The target is KhpA, an RNA-binding protein from Helicobacter, and the binder is a nanobody. All structures and binding outcomes here are computed predictions, not laboratory measurements.

Target sequence: MVEKFLETYVKKIVAFPEQVSIQSKQEDGVRLLDVFVALDDMGRVIGKDGRMIVSLKTFVSGCKAKDGMTYKITVHPCQP

Starting nanobody: QVQLVESGGGLVQAGGSLRLSCAASGRTSGILTMGWFRQAPGKEREFVAVVDWSGGSADYAHSVKGRFTISRDNAKNTVYLQMNSLKPEDTAVYYCAVVVAESPTTFFIYWGQGTQVTVSS

Computed backbone of the complex, before any changes:
Amino acid sequence: MVEKFLETYVKKIVAFPEQVSIQSKQEDGVRLLDVFVALDDMGRVIGKDGRMIVSLKTFVSGCKAKDGMTYKITVHPCQP
Amino acid sequence: QVQLVESGGGLVQAGGSLRLSCAASGRTSGILTMGWFRQAPGKEREFVAVVDWSGGSADYAHSVKGRFTISRDNAKNTVYLQMNSLKPEDTAVYYCAVVVAESPTTFFIYWGQGTQVTVSS
Repeated sequence: MVEKFLETYVKKIVAFPEQVSIQSKQEDGVRLLDVFVALDDMGRVIGKDGRMIVSLKTFVSGCKAKDGMTYKITVHPCQP
Repeated sequence: QVQLVESGGGLVQAGGSLRLSCAASGRTSGILTMGWFRQAPGKEREFVAVVDWSGGSADYAHSVKGRFTISRDNAKNTVYLQMNSLKPEDTAVYYCAVVVAESPTTFFIYWGQGTQVTVSS
């Protein structure tokens, strides 16, 4: 599943992997992925220019994204 | 929303070359990365090449390294794939993809419709 893959990827790059969760749904032909991380991990996941969270190579390889769908990925801090 | 239009595909004999283009249009401010993927009949879509939009650094699948070159033209919101020394194994539909930041925390991935590349032996 896409969310399981993304969860595993994010857990490898954060300081608090136990606080990582992914919620997914599909609306109007778009797959919505909400990524929750610890507040202190927001900078690690987003990075200065946002490149850490979304790698085309990593995302497609892990997701087998043969469906060609549009993805919307939003990163949120989880509550303390 | 972003639309991607690929062009440049076709039929070519082994050893030949093709140059693919992909132009992004629509809400294109915030492009972070563009790249190329391919899907052969009966196989999963696989990574080919990717280029970082601001710095221009590129990465390639091992199977195409040294033969394919990705480049970008930021002014035209266009990415190119120069494919040299083509082999029958390169036969596939080639798809363009883009990552766009809508905000510091929200990102979209869009795909093109694909362009066929056929390499005859």

Residues are numbered sequentially along each chain, not by an antibody scheme. The starting nanobody lays its CDR3 loop along a target strand, with Thr105, Phe107 and Ile109 making backbone hydrogen bonds to the target's Val75, Ile73 and Tyr71. Binder residues Thr33, Phe37, Val50, Ala97 and Val99 gather around Leu56 on a target helix. The binder's Glu44, Asp52 and Asp59 form salt bridges with the target's Lys66, Arg51 and Lys57.

What happens when the nanobody takes Gly35Val, Trp53Gln and Phe108Pro together? It becomes a far poorer predicted binder, with no reliable placement on the target. Gly35 in CDR1 only grazes target Leu56, and Trp53 in CDR2 has no lasting contact, but Phe108 rests against target Lys72. Proline removes that ring and may distort the paired strand, though the three replacements cannot be judged separately.

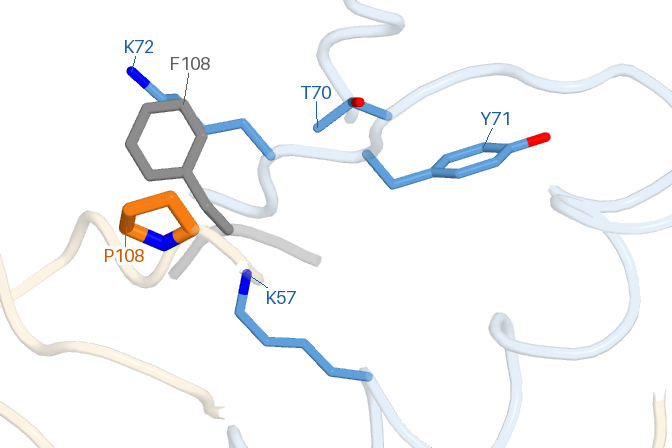
Phe108Pro, with the old side chain gray, the new one orange, and target Thr70, Tyr71 and Lys72 blue. The close-ups each come from a single predicted structure, whose polar contacts are dashed; the text goes by what most predictions agree on, which may be fewer bonds.

How does the starting design fare with Gly35Phe, Ser54Trp and Ile109Trp? This mutant is strongly disfavored by the calculation, and no dependable complex emerges. Originally, Ser54 in CDR2 hydrogen-bonds to target Arg51, and Ile109 fits against target Phe59 and Tyr71. All three replacements add bulk at the interface, so crowding is a plausible cause.

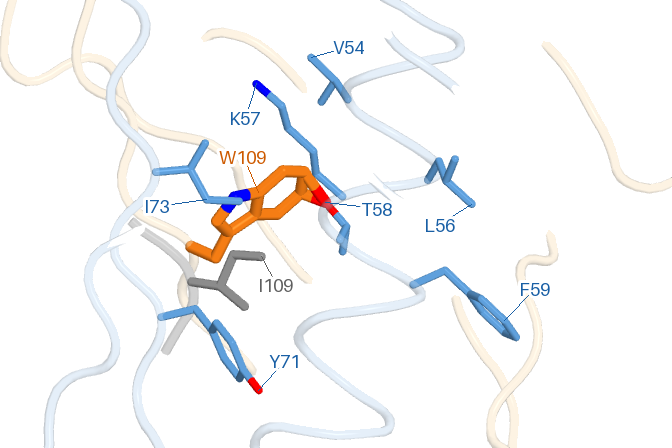
Ile109Trp beside target Leu56, Phe59, Tyr71 and Ile73.

What about Phe108Trp alone? The predicted effect is positive, and this becomes the best design so far. Where phenylalanine touches target Lys72, tryptophan also reaches target Val30 and Thr70. Its larger ring probably covers more of this surface, including the hydrocarbon stretch of the lysine side chain.

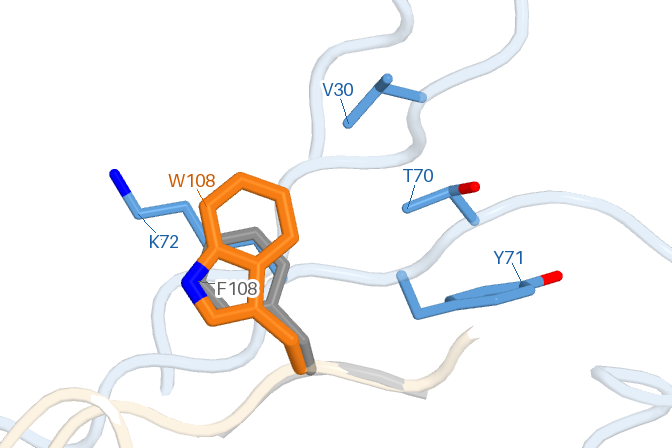
Phe108Trp with target Val30, Thr70, Tyr71 and Lys72.

What comes of adding Thr33Asp, Phe107Tyr and Ile109Leu? The mutant is a better predicted binder, and all three are carried forward. In CDR1, Thr33 by now only brushes target Leu56, whereas Asp33 sits against it and hydrogen-bonds to its backbone. Tyr107 keeps target Ile46 and Val54 but gives up Asp49, Gly50 and Ile53. Leu109 keeps target Phe59 and Tyr71 while trading Val54 and Ile73 for Val60. The strand pairing holds, and framework Trp111 regains a hydrogen bond to the backbone of target Met69. Added hydrogen bonds and rearranged packing may both contribute.

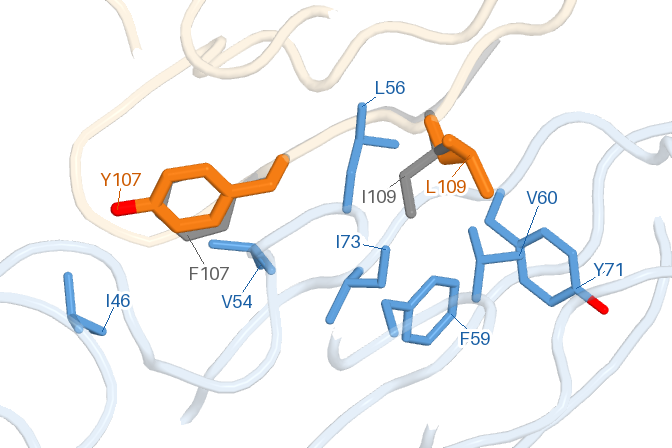
Phe107Tyr and Ile109Leu among target Ile46, Val54, Phe59, Val60 and Tyr71.

Where do Asp52Glu and Val99Phe take this design? They are predicted to improve binding, giving a new best design so far. Binder position 52 has no persistent contact at this stage with either side chain. In CDR3, Val99 touches target Val54 and Leu56, and Phe99 extends to Ser55 and Ile73 as well, although binder Tyr107 loses target Val54. Fuller hydrophobic packing by the ring is the likelier explanation, but the pair is tested together.

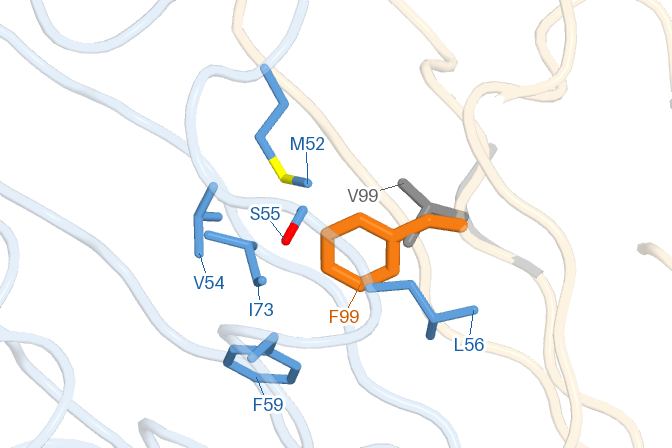
Val99Phe with target Val54, Ser55, Leu56 and Ile73.

What does Phe99Gly do at the same spot? It is predicted to be highly deleterious, and the mutant cannot be placed with confidence. Glycine has no side chain to offer target Val54, Ser55, Leu56 and Ile73, so it probably leaves a cavity and loosens CDR3. Phe99 stays.

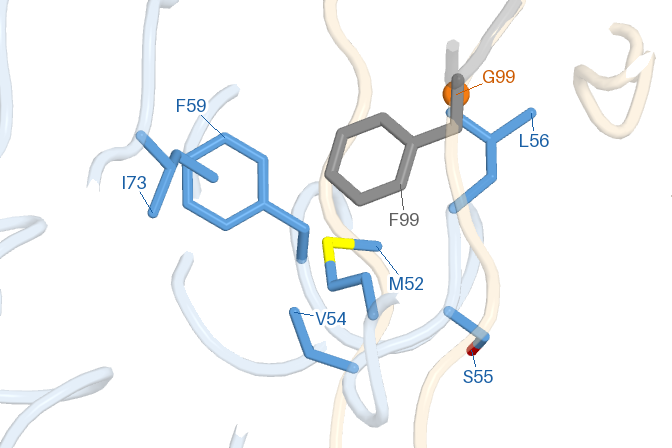
Phe99Gly laid onto the earlier design's pose, near target Val54, Ser55, Leu56 and Ile73.

And if the replacement is Phe99Tyr, accompanied by Val50Gly and Ser103Glu? The predicted effect is strongly negative. Of phenylalanine's target partners, Tyr99 retains only Ser55, while Gly50 in CDR2 loses valine's contact with target Leu56. Binder position 103 has no steady partner either way. A hydroxyl in a greasy site, thinner cover for Leu56, or both could be responsible.

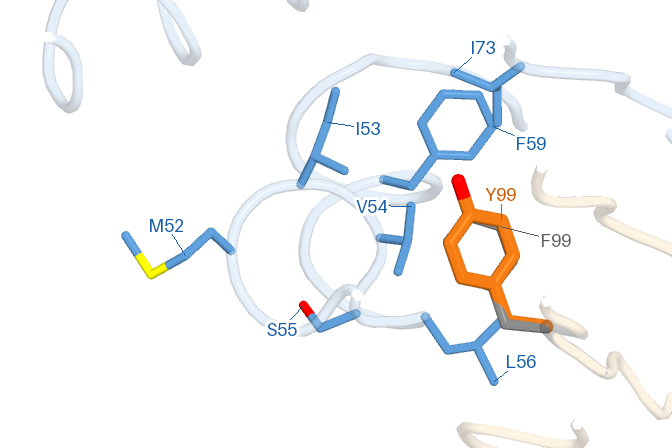
Phe99Tyr near target Val54, Ser55, Leu56 and Ile73.

How do Gly30Arg, Pro104Ala and Tyr107Leu compare with the best design so far? They make a poorer predicted binder. Binder position 30 has no regular contact, and 104 merely skims target Ile46, before and after. Leu107 preserves tyrosine's current contact with target Met52 and its backbone bond to Ile73. It also leans on Ile73, which binder Phe99 no longer touches, while binder Thr106 gains a hydrogen bond to target Thr74. These mixed changes offer no clear cause.

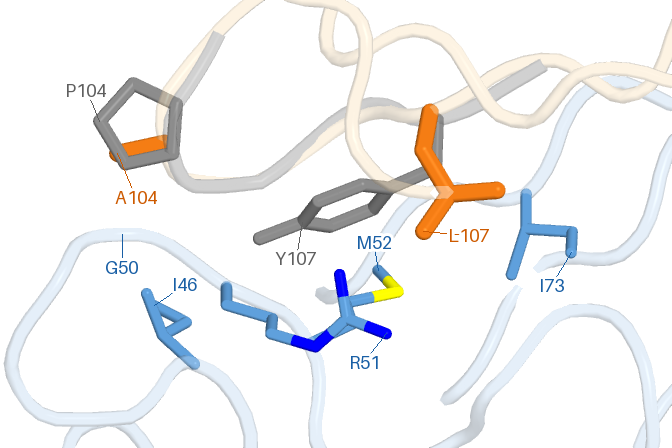
Tyr107Leu and Pro104Ala with target Ile46, Met52 and Ile73.

What follows from two arginines, Gly35Arg and Val50Arg? They are predicted to impair binding severely, leaving no trustworthy bound arrangement. Gly35 lies at the fringe of target Leu56 and Val50 presses against it. Long, charged side chains probably find neither room nor a suitable partner beside that leucine.

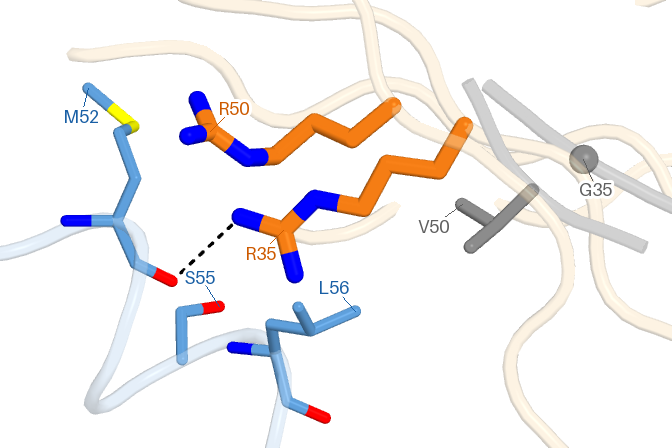
Gly35Arg and Val50Arg near target Met52, Ser55 and Leu56.

How does Trp108Glu work out? The calculation strongly disfavors it and finds no convincing complex. Trp108 lies over target Thr70 and Lys72. Glutamate could in principle pair with the lysine, but this result, alongside tryptophan's advantage over phenylalanine, suggests that broad aromatic surface matters more here than opposite charge.

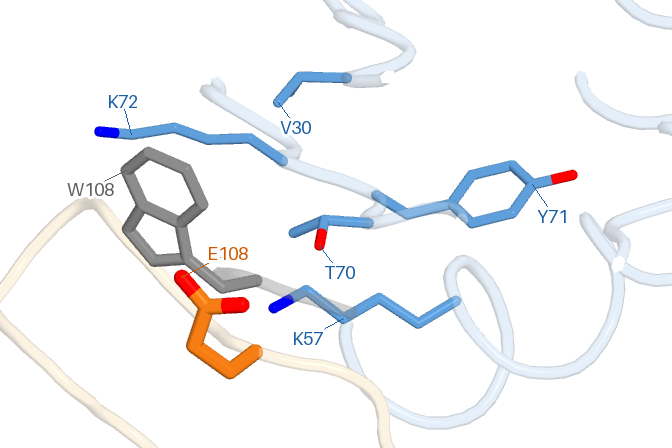
Trp108Glu with target Val30, Thr70 and Lys72.

What is the effect of Gly30Gln, in CDR1? It is predicted to be deleterious. Neither residue steadily touches the target, and binder Ser54 even gains a hydrogen bond to target Arg51, so the contacts do not explain the result. Glycine may allow a loop shape that other residues resist.

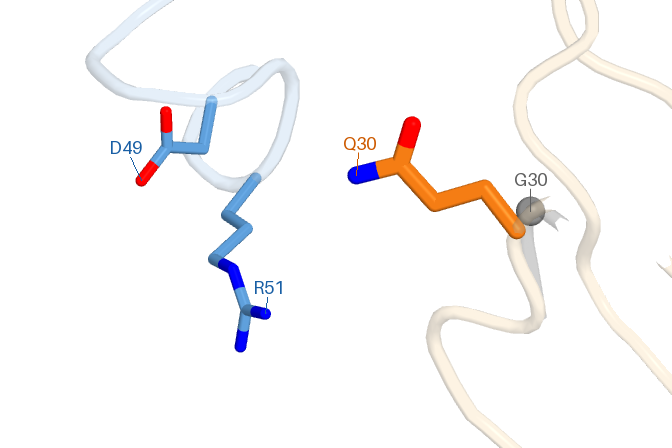
Gly30Gln with target Asp49 and Arg51.

What if Leu109Ile restores the starting residue? The mutant is a far poorer predicted binder. Ile109 keeps target Phe59 and Tyr71, including the backbone bond, but touches Leu56 instead of Val60, and binder Phe99 loses target Ile73. The two side chains are isomers, so shape is the likely issue: isoleucine branches closer to the backbone and seems to fit these surroundings less well.

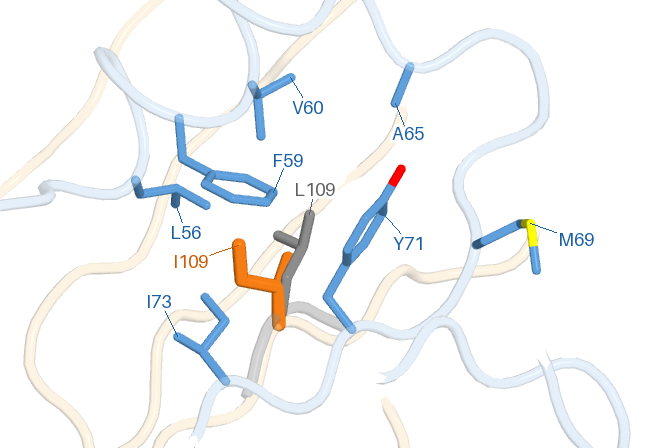
Leu109Ile among target Leu56, Phe59, Val60, Tyr71 and Ile73.

How does the pair Val50Ala and Thr106Val fare? Its predicted effect is negative. In CDR3, Val106 keeps threonine's contact with target Lys72 and adds Thr74, and binder Tyr107 gains a hydrogen bond to the backbone of target Gly50. However, Ala50 falls short of target Leu56, and binder Phe99 loses target Val54. Those hydrophobic losses may outweigh the gains.

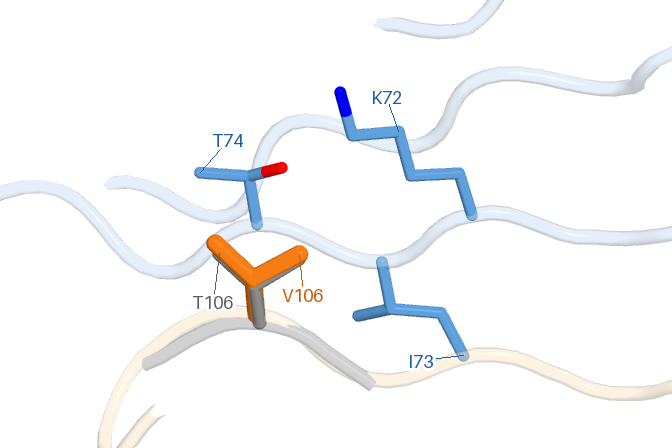
Thr106Val beside target Lys72, Ile73 and Thr74.

What do Gly30Asn, Leu32Asn and Tyr107Phe produce? They are predicted to impair binding greatly. In CDR1, position 30 still lacks a partner, and Leu32's packing against target Arg51 gives way to glancing contacts by Asn32. Phe107 adds target Gly50 and Arg51 to Met52, and framework Arg45 reaches target Lys66, but binder Leu109 slips off target Val60. Lost packing at binder positions 32 and 109 may contribute, as may the loss of glycine.

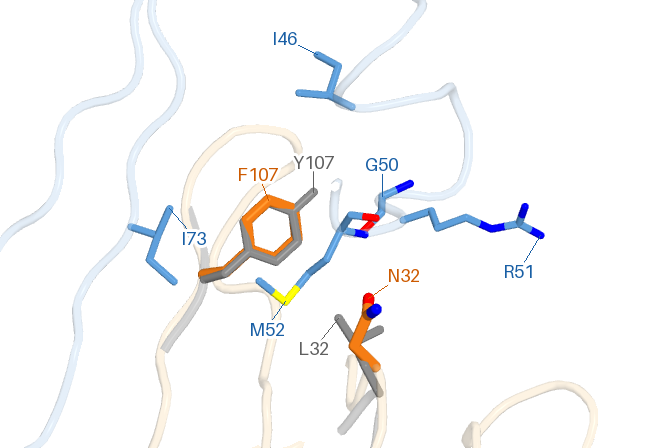
Tyr107Phe and Leu32Asn with target Gly50, Arg51 and Met52.

What happens with Asp33Gly and Phe99His? This mutant is heavily disfavored by the calculation. Gly33 loses the hydrogen bond to the backbone of target Leu56 and hardly meets that residue. His99 still touches Leu56 and bonds to the backbone of target Val54, but abandons Ser55 and Ile73. The smaller, more polar ring probably fills the site less well, though either replacement could dominate.

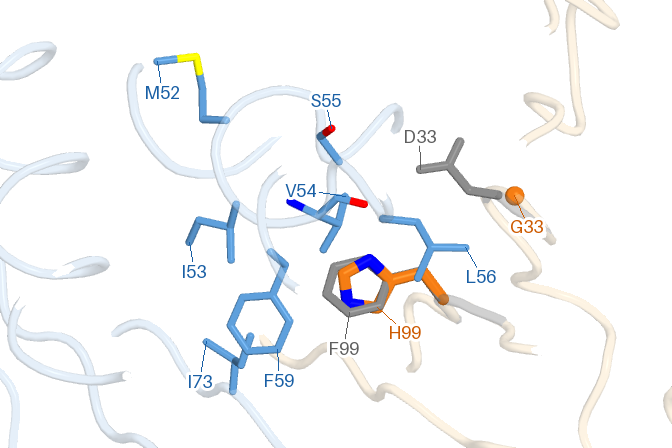
Phe99His and Asp33Gly around target Val54, Ser55, Leu56 and Ile73.

How about Leu32Trp with Leu109Glu? The predicted effect is sharply negative. Trp32 keeps target Arg51 and adds Gly50. Glu109 retains its backbone bond, but packs against target Leu56 and Phe59, leaving Val60 and Tyr71. Although binder Tyr107 and Trp108 gain contacts, Asp33 and Trp111 lose their hydrogen bonds and Glu44 its salt bridge. Burying a charge among hydrophobic residues plausibly unsettles the wider interface.

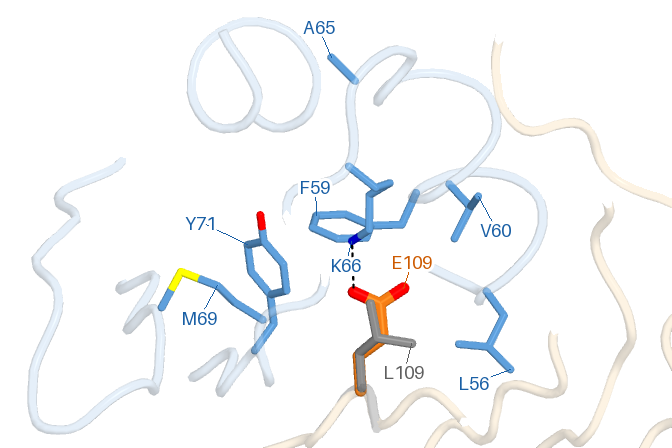
Leu109Glu among target Leu56, Phe59, Val60 and Tyr71.

What results from Asp33Glu and Pro104Gly? The mutant is a poorer predicted binder. Glu33 reproduces aspartate's contacts with target Leu56, and Gly104, like proline, scarcely meets the target. Elsewhere, binder Phe99 loses target Val54 and binder Leu109 loses target Val60. A longer acid or a more flexible CDR3 might shift the packing.

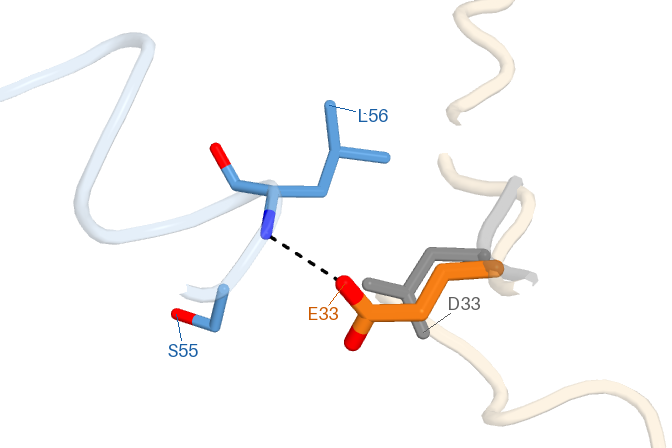
Asp33Glu beside target Ser55 and Leu56.

The best design overall carries Thr33Asp, Asp52Glu, Val99Phe, Phe107Tyr, Phe108Trp and Ile109Leu. It is a far better predicted binder than the start, with a confidently modelled interface.

Final nanobody: QVQLVESGGGLVQAGGSLRLSCAASGRTSGILDMGWFRQAPGKEREFVAVVEWSGGSADYAHSVKGRFTISRDNAKNTVYLQMNSLKPEDTAVYYCAVFVAESPTTYWLYWGQGTQVTVSS

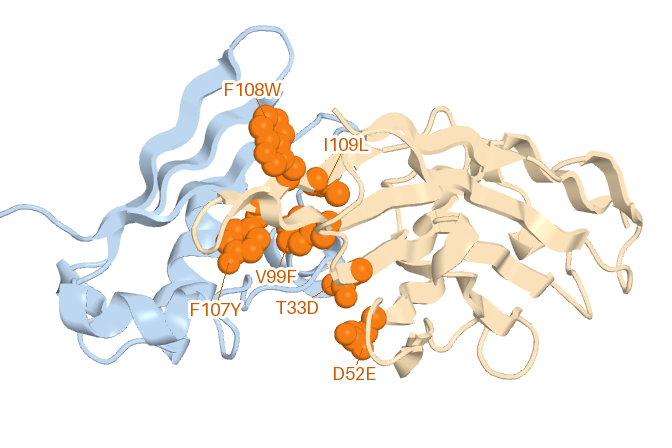
The whole final complex, with the target pale blue, the binder pale orange and side chains that differ from the start as orange spheres.

Against KhpA, the predictions favor a CDR3 that pairs through the backbones of positions 105, 107 and 109 with the target strand from Tyr71 to Val75. The best-supported binder side chains are phenylalanine at 99, against target Val54, Leu56 and Ile73; tryptophan at 108, over target Thr70 and Lys72; and leucine at 109, against target Phe59, Val60 and Tyr71.

On less direct evidence, they favor surrounding target Leu56 with the binder's nonpolar Phe37, Val50 and Ala97, leaving Gly35 small and letting Asp33 bond to the target backbone. The favored design also keeps Leu32 against target Arg51, Tyr107 against target Met52, and acids at 44 and 59 facing target lysines.

The predictions disfavor glycine at binder position 99, glutamate at 108 and even isoleucine at 109. Mutants that put polar rings at 99, enlarge Gly35, shrink Val50, replace Pro104 or bring charge to 50 or 109 also fall behind, though always with other replacements present. Every mutant that replaces Gly30 is disfavored too, suggesting that a residue can matter without steadily touching the target.